This binder is an antibody Fv, a heavy and a light variable domain, and its target is a HEPN domain-containing protein from Planctomycetia. Every structure and every outcome here comes from a structure prediction model; nothing has been tested in an assay. Residues are numbered sequentially along each chain.

Target: MSDTRLMDLEAAWREREIEAAKLVADHPSTGLALRIYALEIRLKTLICKTLAIPFLPRQCKTHAIDELIVFTGFSSELDDPANAGIRQNWELLVDFARNRLNGIRYLPAGALDGDDLALYLSALDDPKDGVWTWLSRHP

Starting design: VH: QVQLQQSGPELEKPGASVKISCKASGYTFTDYHMNWVKQSHGKSLEWIGLIYPKAGVTSYNQKFRGKATLTVDKSSSTAYMDLLSLTSEDSAVYFCARTGPRPSDLGYWGSGTPVTVSS VL: DIELTQSPAIMSASPGEKVTMTCSASSSVRSVHWYQQKSGTSPKRWIYDTSNLASGVPGRFSGSGSGNSYSLTISSVEAEDDATYYCQQSSNSPRTFGSGTKVEIK

Structure prediction before any mutation:
Amino acid sequence: MSDTRLMDLEAAWREREIEAAKLVADHPSTGLALRIYALEIRLKTLICKTLAIPFLPRQCKTHAIDELIVFTGFSSELDDPANAGIRQNWELLVDFARNRLNGIRYLPAGALDGDDLALYLSALDDPKDGVWTWLSRHP
Amino acid sequence: QVQLQQSGPELEKPGASVKISCKASGYTFTDYHMNWVKQSHGKSLEWIGLIYPKAGVTSYNQKFRGKATLTVDKSSSTAYMDLLSLTSEDSAVYFCARTGPRPSDLGYWGSGTPVTVSS
Amino acid sequence: DIELTQSPAIMSASPGEKVTMTCSASSSVRSVHWYQQKSGTSPKRWIYDTSNLASGVPGRFSGSGSGNSYSLTISSVEAEDDATYYCQQSSNSPRTFGSGTKVEIK
């Protein structure tokens, strides 16, 4: 069984981000799904970096971003009152990943409302309180 | 402490529009979603939608698209809901409600704004 | 939309009785929240994430459940518990509420 390497995870989330950027305007459900996949992969890279190892531990081979955040060692930052906005956005994305992400592959194009798209993209990318923004402040 | 002060009762005719306000205090307004909820005649509650004040981004219950419009004024920490083309079915009490630390529950509720649409 | 069915719609109880009300979801949800509303007032968050009591809620209240079936129990009702109790889910958009259980204390 081959190991999941940090360098491959690094390339993979960047590729998902490029793909999402091309798709989100015309194919918002797929574009957002790719952003959440990139987030999952980015969390896995942060786990490897926290542990200072070049491969993903077997115990971290999960799609559950709320489990992955614990293994990064950063989850307690979400409990800081100064990060209340980040916490709101994190929980929104966790709920999406758990409850809606898998189901959108079975729905017709356009099933994700444009207002909902903007809400989830803001949760990722807000300059102060975006989850992606927050995680980018870590090595 | 968190307070949500809503505008007073409205009496309107069918076809009119109304704008309800919800002034927030005691917390950083832009950090939390603001929800709106309809309660008809003290009956069950219907979620109308939410607004994320930082970005002005909204998410609506499909049932209320075209009926309700949610906006904010960040400088006054006030959320607004416009109800358009009123009918007798819009007669209800309307609440604003801020999320708790997580966006899934409604931790703080305004006092409610009664709207009566008379023929 | 996920439909939440509350049962019973109305119940009477005498002080000291144990009461249990249910909230049944049309599809599996991660958790439910409960709100207490007294006549003429705004709802108050009562129980969140299925089993956590909101601040100031007396210990005689408890919540439990998973998947499609949730309940709120009052171990020994008191006169101040006279209210309508609503369950709510946010696992799927739109967020939905149950129709309520009205508890009347004699």

In the predicted complex, the heavy chain covers much of a helical surface. In H1, heavy Y32 packs on target A84 and Q88, and heavy H33 on L92. In H2, heavy L50 and V57 pack on target L119, heavy Y52 hydrogen-bonds to N89, heavy S59 hydrogen-bonds to D116, and heavy K54 forms a salt bridge with D129. Framework residue heavy R65 pairs with target D113 and D115. In H3, heavy T99, G100 and P101 hydrogen-bond to target Q88, while heavy R102 pairs with E91. The light chain contributes little: light R30 packs on target R98 despite their like charges.

### Candidate 1: light S93F

Problem: Assuming the light S93F variant were built, would it beat the current lead, here the starting design, at binding the target?

Solution: Most likely, yes; it is predicted to bind better and becomes the current lead. Light S93, in L3, only grazes target R100. Phenylalanine packs on target L92, D116 and L119, and neighboring light N92 now packs on R100. The likely reason is size: a large aromatic ring buries surface that serine cannot reach.

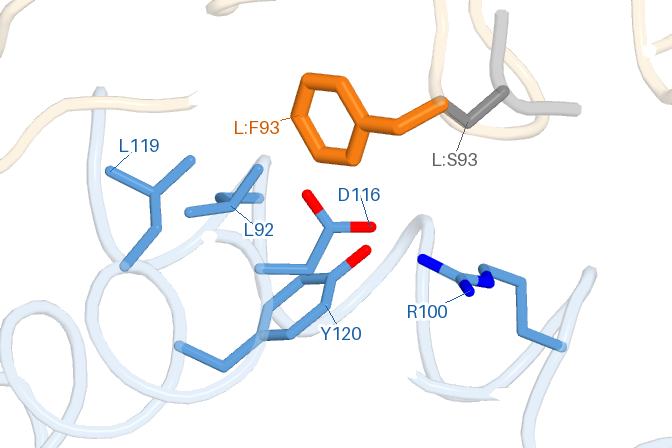
Close-up of light S93F, with the old side chain in gray, the new one in orange and target residues L92, R100, D116, L119 and Y120 in blue. Only one of the repeated predictions is pictured each time, with dashes for its possible hydrogen bonds; a bond that most other predictions lack is treated as absent in the text.

### Candidate 2: heavy S104V

Problem: I need a binder at least as good as the current lead. Does the heavy S104V variant clear that bar?

Solution: No, it is predicted to fall far short, and the lead stays. Heavy S104, in H3, makes only slight contact with target D95, and valine makes no lasting contact at all. So small a loss doesn't explain so large a drop; the contacts leave the cause open.

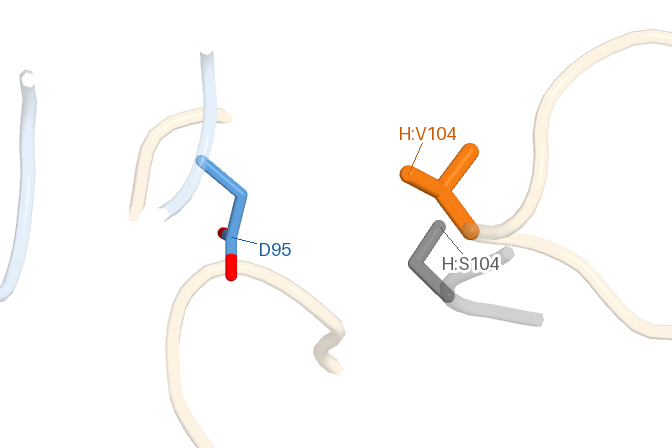
Close-up of heavy S104V, with target residue D95.

### Candidate 3: heavy Y32S, T58L, S59D and P103E

Problem: Do heavy Y32S, T58L, S59D and P103E together impair binding of this binder to the target?

Solution: Yes, binding is predicted to be badly impaired, and the lead is unchanged. In the lead, heavy Y32 packs on target A84 and Q88, heavy S59 hydrogen-bonds to D116, and heavy P103 packs on Q88, E91 and L92; heavy T58 merely touches D115. The model finds no reliable pose for the variant, so its new contacts can't be read. Two of the mutations add negative charge near target acids (D116 and E91), which may contribute, but the four can't be separated.

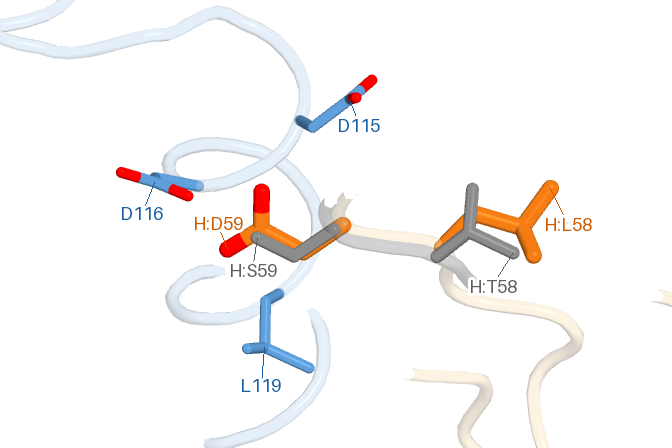
Close-up of heavy S59D and T58L, with the variant laid onto the earlier design's pose and target residues D115, D116 and L119.

### Candidate 4: heavy Y52K and T58L, light R30L and N92G

Problem: Would heavy Y52K and T58L with light R30L and N92G likely compromise the hold of the binder on the target?

Solution: Yes, the predicted hold is much weaker, so the lead stays. At stake are heavy Y52's hydrogen bond to target N89, light N92's hydrogen bond and packing on R100, and light R30's packing on R98. No trustworthy pose emerges to show what replaces them. Glycine has no side chain with which to mimic light N92, a plausible part of the loss, though not an isolated one.

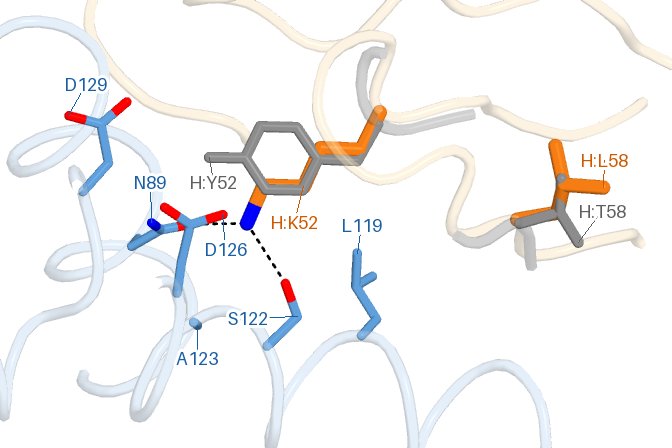
Close-up of heavy Y52K and T58L, with target residues N89, L119, S122, A123, D126 and D129.

### Candidate 5: heavy Y32F, Y52S and R102H, light N92I

Problem: Would swapping the current lead for the variant with heavy Y32F, Y52S and R102H and light N92I improve our hit against the target?

Solution: No, the model predicts a large setback, and the lead is kept. Heavy F32 still packs on target A84 and Q88. Heavy H102 still packs on and hydrogen-bonds to E91, but the salt bridge is gone. Heavy S52 and light I92 make no lasting contact, losing the hydrogen bonds to N89 and R100. Those two losses probably matter, since serine is short and isoleucine is nonpolar, but the mutations came together.

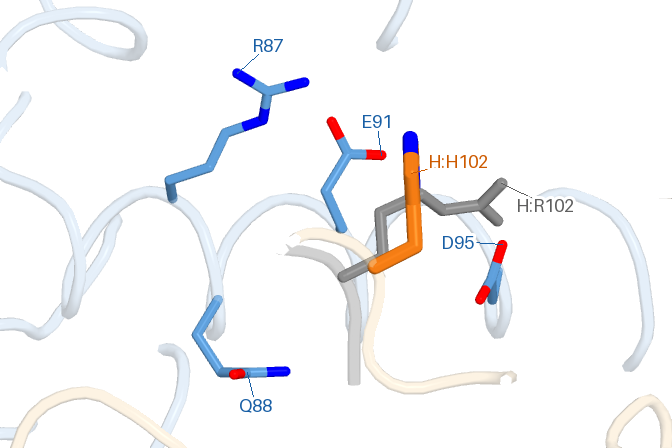
Close-up of heavy R102H, with target residues R87, Q88, E91 and D95.

### Candidate 6: heavy L50G and K54N

Problem: Assuming the variant with heavy L50G and K54N were built, would it beat the current lead at binding the target?

Solution: Probably not; it is predicted to fall far short, and the lead stands. Heavy G50 loses the packing on target L119. Heavy N54 swaps a salt bridge with D129 for a hydrogen bond to D126. Heavy D31 gains a salt bridge with target K128 and heavy Y52 a hydrogen bond to D129, yet these don't compensate. Losing a greasy side chain and a positive charge facing acids is the likely cause, with the shares unknown.

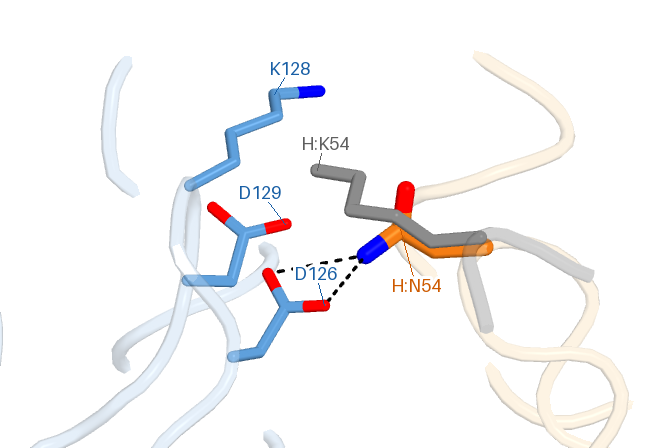
Close-up of heavy K54N, with target residues D126, K128 and D129.

### Candidate 7: light S91G

Problem: I need a binder at least as good as the current lead. Does the light S91G variant clear that bar?

Solution: Yes, it is predicted to match the lead, though without an advantage, so the lead isn't replaced. Light S91, in L3, packs on target N99; glycine instead hydrogen-bonds to N99 through its backbone. Light R30 also gains a salt bridge with target E91. One modest contact seems to replace another.

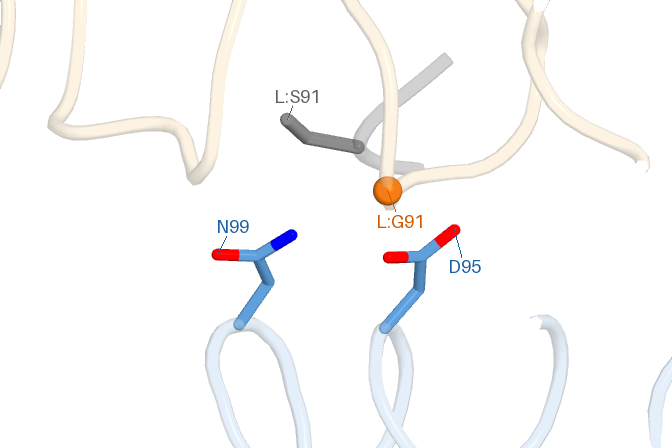
Close-up of light S91G, with target residues D95 and N99.

### Candidate 8: heavy Y32K, H33F, Y52D and S59G

Problem: Do heavy Y32K, H33F, Y52D and S59G together impair binding of this binder to the target?

Solution: Yes, severely, according to the prediction, and the lead remains. The set disturbs heavy Y32's packing on target A84 and Q88 and the hydrogen bonds from heavy Y52 to N89 and heavy S59 to D116. Heavy H33 makes only light contact with Q88, L92 and L119. The variant's own pose is too uncertain to interpret. Glycine cannot supply a side-chain hydrogen bond at 59, one possible factor among four.

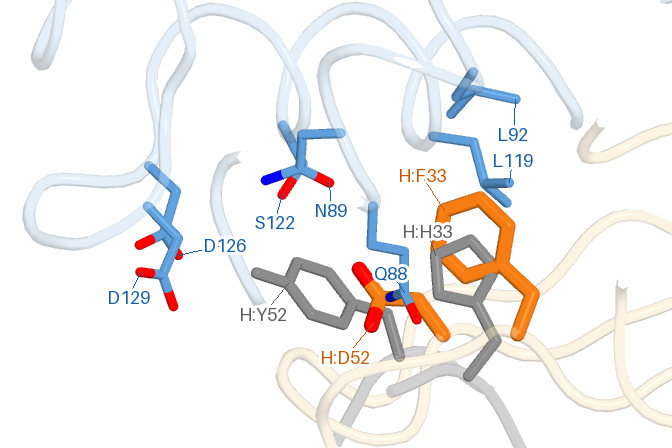
Close-up of heavy H33F and Y52D, with target residues Q88, N89, L92, L119, S122, D126 and D129.

### Candidate 9: heavy V57T, S59D, G100S and S104L

Problem: Would heavy V57T, S59D, G100S and S104L likely compromise the hold of the binder on the target?

Solution: Yes, the hold is predicted to weaken greatly, and the lead is retained. Heavy V57 packs on target A118 and L119, heavy S59 hydrogen-bonds to D116, and heavy G100 hydrogen-bonds to Q88 through its backbone. The model offers no dependable pose for the replacements. Aspartate at heavy 59 would again sit near target D116, where like charges should repel, but the blame can't be assigned.

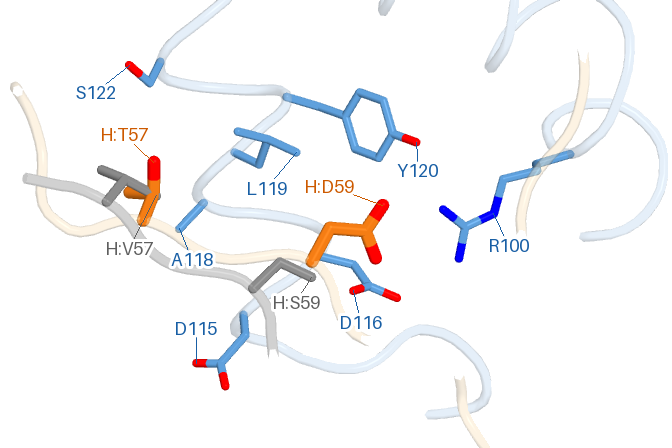
Close-up of heavy V57T and S59D, with target residues R100, D115, D116, A118, L119, Y120 and S122.

### Candidate 10: heavy H33Y and light R30Y

Problem: Would swapping the current lead for the variant with heavy H33Y and light R30Y improve our hit against the target?

Solution: Yes, an improvement is predicted, and this variant becomes the current lead. Heavy Y33 packs on target L92 and hydrogen-bonds to N89, where histidine made only light contact. Light Y30 keeps the packing on R98 without the like charge. Tyrosine's mix of aromatic surface and a polar group plausibly helps, but the two mutations aren't tested apart.

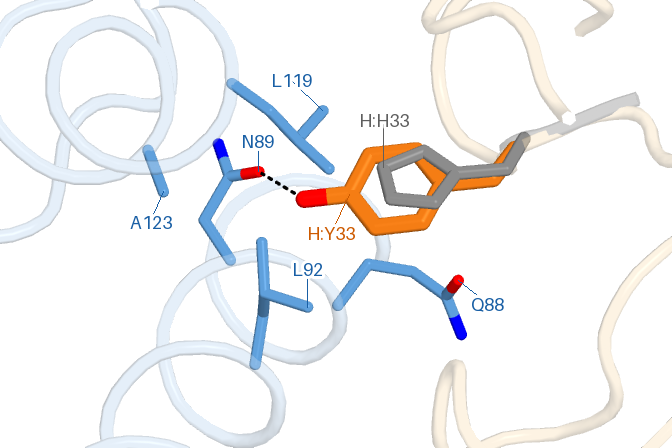
Close-up of heavy H33Y, with target residues Q88, N89, L92, L119 and A123.

### Candidate 11: heavy Y32H and Y52F

Problem: Assuming the variant with heavy Y32H and Y52F were built, would it beat the current lead at binding the target?

Solution: Probably not; the prediction puts it far behind, and the lead holds. Heavy H32 only skims target A84 and Q88. Heavy F52 loses the hydrogen bond to N89 and most of the packing on S122. Heavy Y33 gains packing on Q88 and L119, which isn't enough. Phenylalanine lacks tyrosine's hydroxyl, a likely part of the loss at 52.

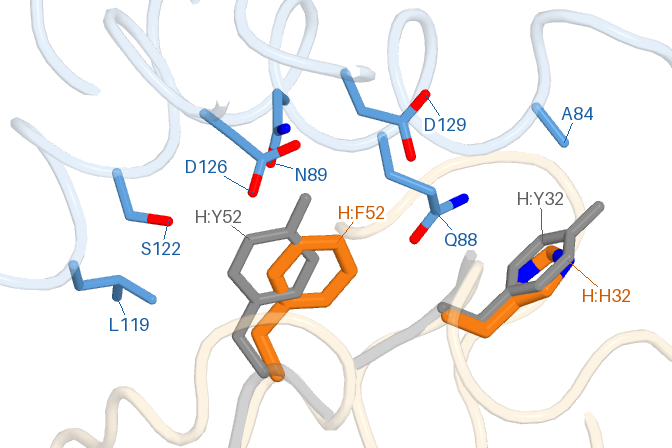
Close-up of heavy Y52F and Y32H, with target residues A84, Q88, N89, L119, S122, D126 and D129.

### Candidate 12: heavy D31N and V57F, light S91Y and F93K

Problem: I need a binder at least as good as the current lead. Does the variant with heavy D31N and V57F and light S91Y and F93K clear that bar?

Solution: No, it is expected to fall far short, leaving the lead in place. Light F93 packs on target L92, D116 and L119, heavy V57 on L119, heavy D31 on G85, and light S91 on N99. No clear pose shows what becomes of these contacts. Lysine would lack the aromatic surface of light F93, a reasonable but unisolated suspect.

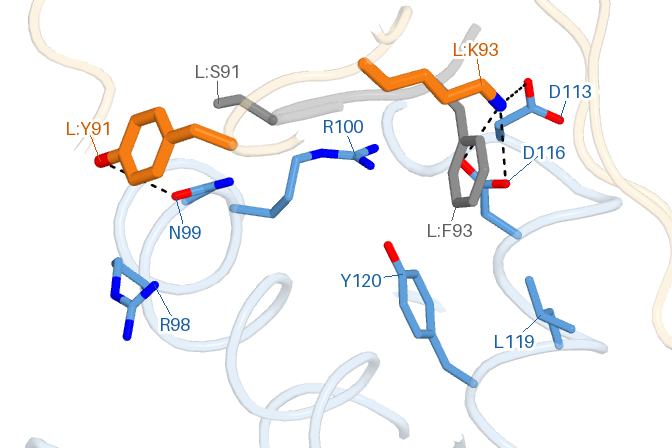
Close-up of light F93K and S91Y, with target residues R98, N99, R100, D113, D116, L119 and Y120.

### Candidate 13: heavy D31T and T99L

Problem: Do heavy D31T and T99L together impair binding of this binder to the target?

Solution: Yes, the model predicts heavy impairment, and the lead stays. Heavy L99 makes no lasting contact, ending the hydrogen bond to target Q88, and the backbone hydrogen bonds from heavy G100 and P101 to Q88 vanish too. Heavy T31 gains a backbone hydrogen bond to Q88 but loses the packing on G85. Leucine's nonpolar side chain cannot replace threonine's hydrogen bond, which probably contributes.

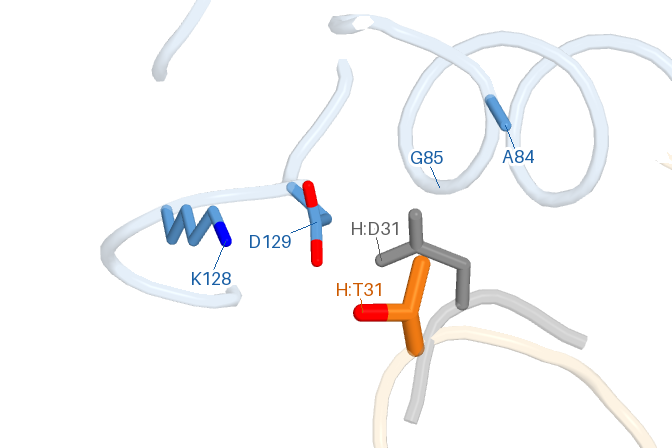
Close-up of heavy D31T, with target residues A84, G85, K128 and D129.

### Candidate 14: heavy T58M, R102Y and P103Y, light Y30R

Problem: Would heavy T58M, R102Y and P103Y with light Y30R likely compromise the hold of the binder on the target?

Solution: Unlikely; the hold is predicted to tighten, and this variant becomes the current lead. Light R30, the starting residue restored, now forms salt bridges with target E91 and D95. Heavy Y102 gives up its salt bridge with E91 and instead packs on R87, with a backbone hydrogen bond there. Heavy M58 and Y103 touch the target only lightly. Removing heavy R102 may free E91 to pair with light R30, but no single mutation can claim the gain.

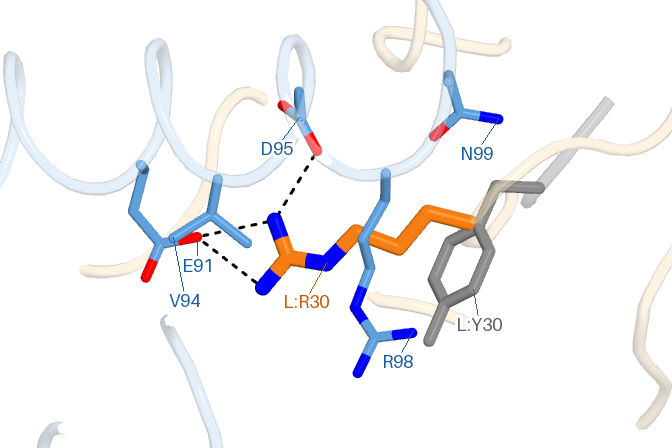
Close-up of light Y30R, with target residues E91, V94, D95, R98 and N99.

### Candidate 15: heavy A55S and M58Y, light N92Q and F93D

Problem: Would swapping the current lead for the variant with heavy A55S and M58Y and light N92Q and F93D improve our hit against the target?

Solution: No, a major setback is predicted, and the lead is kept. Light D93 gains a salt bridge with target R100 but gives up the packing on L92, D116, L119 and Y120. Light Q92 loses its contact with R100. Heavy Y58 gains a hydrogen bond to D115, while heavy Y52 trades its N89 contacts for a hydrogen bond to D129. The new polar contacts apparently don't repay the lost aromatic packing, though four mutations are mixed here.

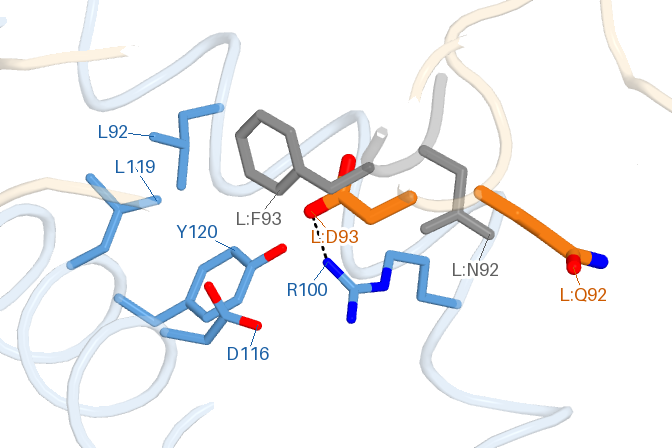
Close-up of light F93D and N92Q, with target residues L92, R100, D116, L119 and Y120.

### Candidate 16: heavy S59L

Problem: Assuming the heavy S59L variant were built, would it beat the current lead at binding the target?

Solution: Probably not; it is predicted to be far worse, and the lead stands. Heavy S59 hydrogen-bonds to target D116. Leucine has no polar group to do so, the likely reason, although the variant's pose is too unsure to confirm it.

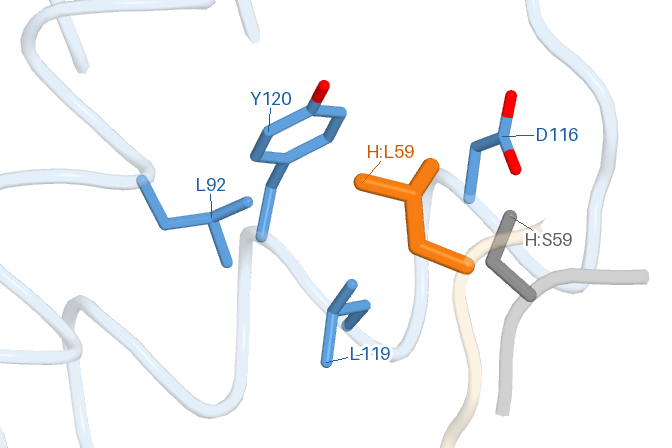
Close-up of heavy S59L, with target residues L92, D116, L119 and Y120.

### The overall best

The best design is the variant from Candidate 14, predicted to bind far better than the start. It carries heavy H33Y, T58M, R102Y and P103Y, plus light S93F.

Final design: VH: QVQLQQSGPELEKPGASVKISCKASGYTFTDYYMNWVKQSHGKSLEWIGLIYPKAGVMSYNQKFRGKATLTVDKSSSTAYMDLLSLTSEDSAVYFCARTGPYYSDLGYWGSGTPVTVSS VL: DIELTQSPAIMSASPGEKVTMTCSASSSVRSVHWYQQKSGTSPKRWIYDTSNLASGVPGRFSGSGSGNSYSLTISSVEAEDDATYYCQQSSNFPRTFGSGTKVEIK

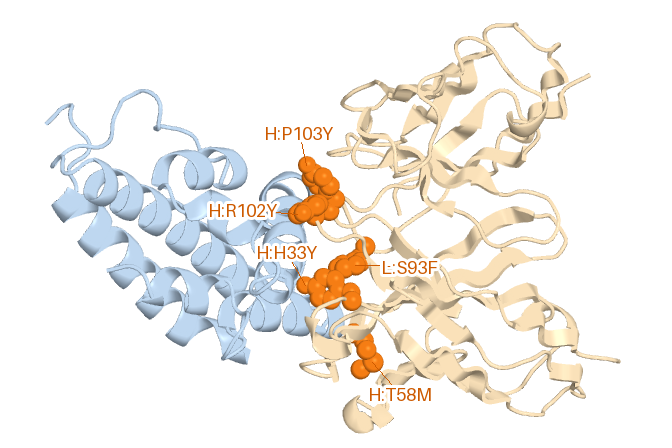
The whole final complex, with the target in pale blue, the binder in pale orange and the side chains that differ from the start as orange spheres.

### What this target wants from a binder

The predictions favor a large aromatic at light 93, over target L92 and L119. This is the clearest lesson, because S93F was tried alone; lysine and aspartate there appear only in losing groups.

Heavy S59 is best left alone. Leucine by itself is very costly, and aspartate and glycine fare badly in groups, which fits a need for a small polar side chain beside target D116. Heavy S104 also merits keeping, since valine alone is very costly, for reasons the contacts don't show.

Other lessons are less certain, because the mutations came together. Tyrosine looks favored at heavy 32, 33 and 52, near target A84, Q88, N89 and L92; every replacement tried at 32 or 52 sits in a losing group. Heavy L50 and V57 supply nonpolar packing near L119, heavy K54 a positive charge facing target acids, heavy T99 a hydrogen bond to Q88, and light N92 one to R100. Light 30 is more tolerant: arginine and tyrosine both appear in leads, and arginine pairs with E91 and D95 once heavy 102 is tyrosine.

What to avoid, then, is added negative charge near target D116, loss of the aromatic at light 93, and polar contacts bought by giving up nonpolar packing.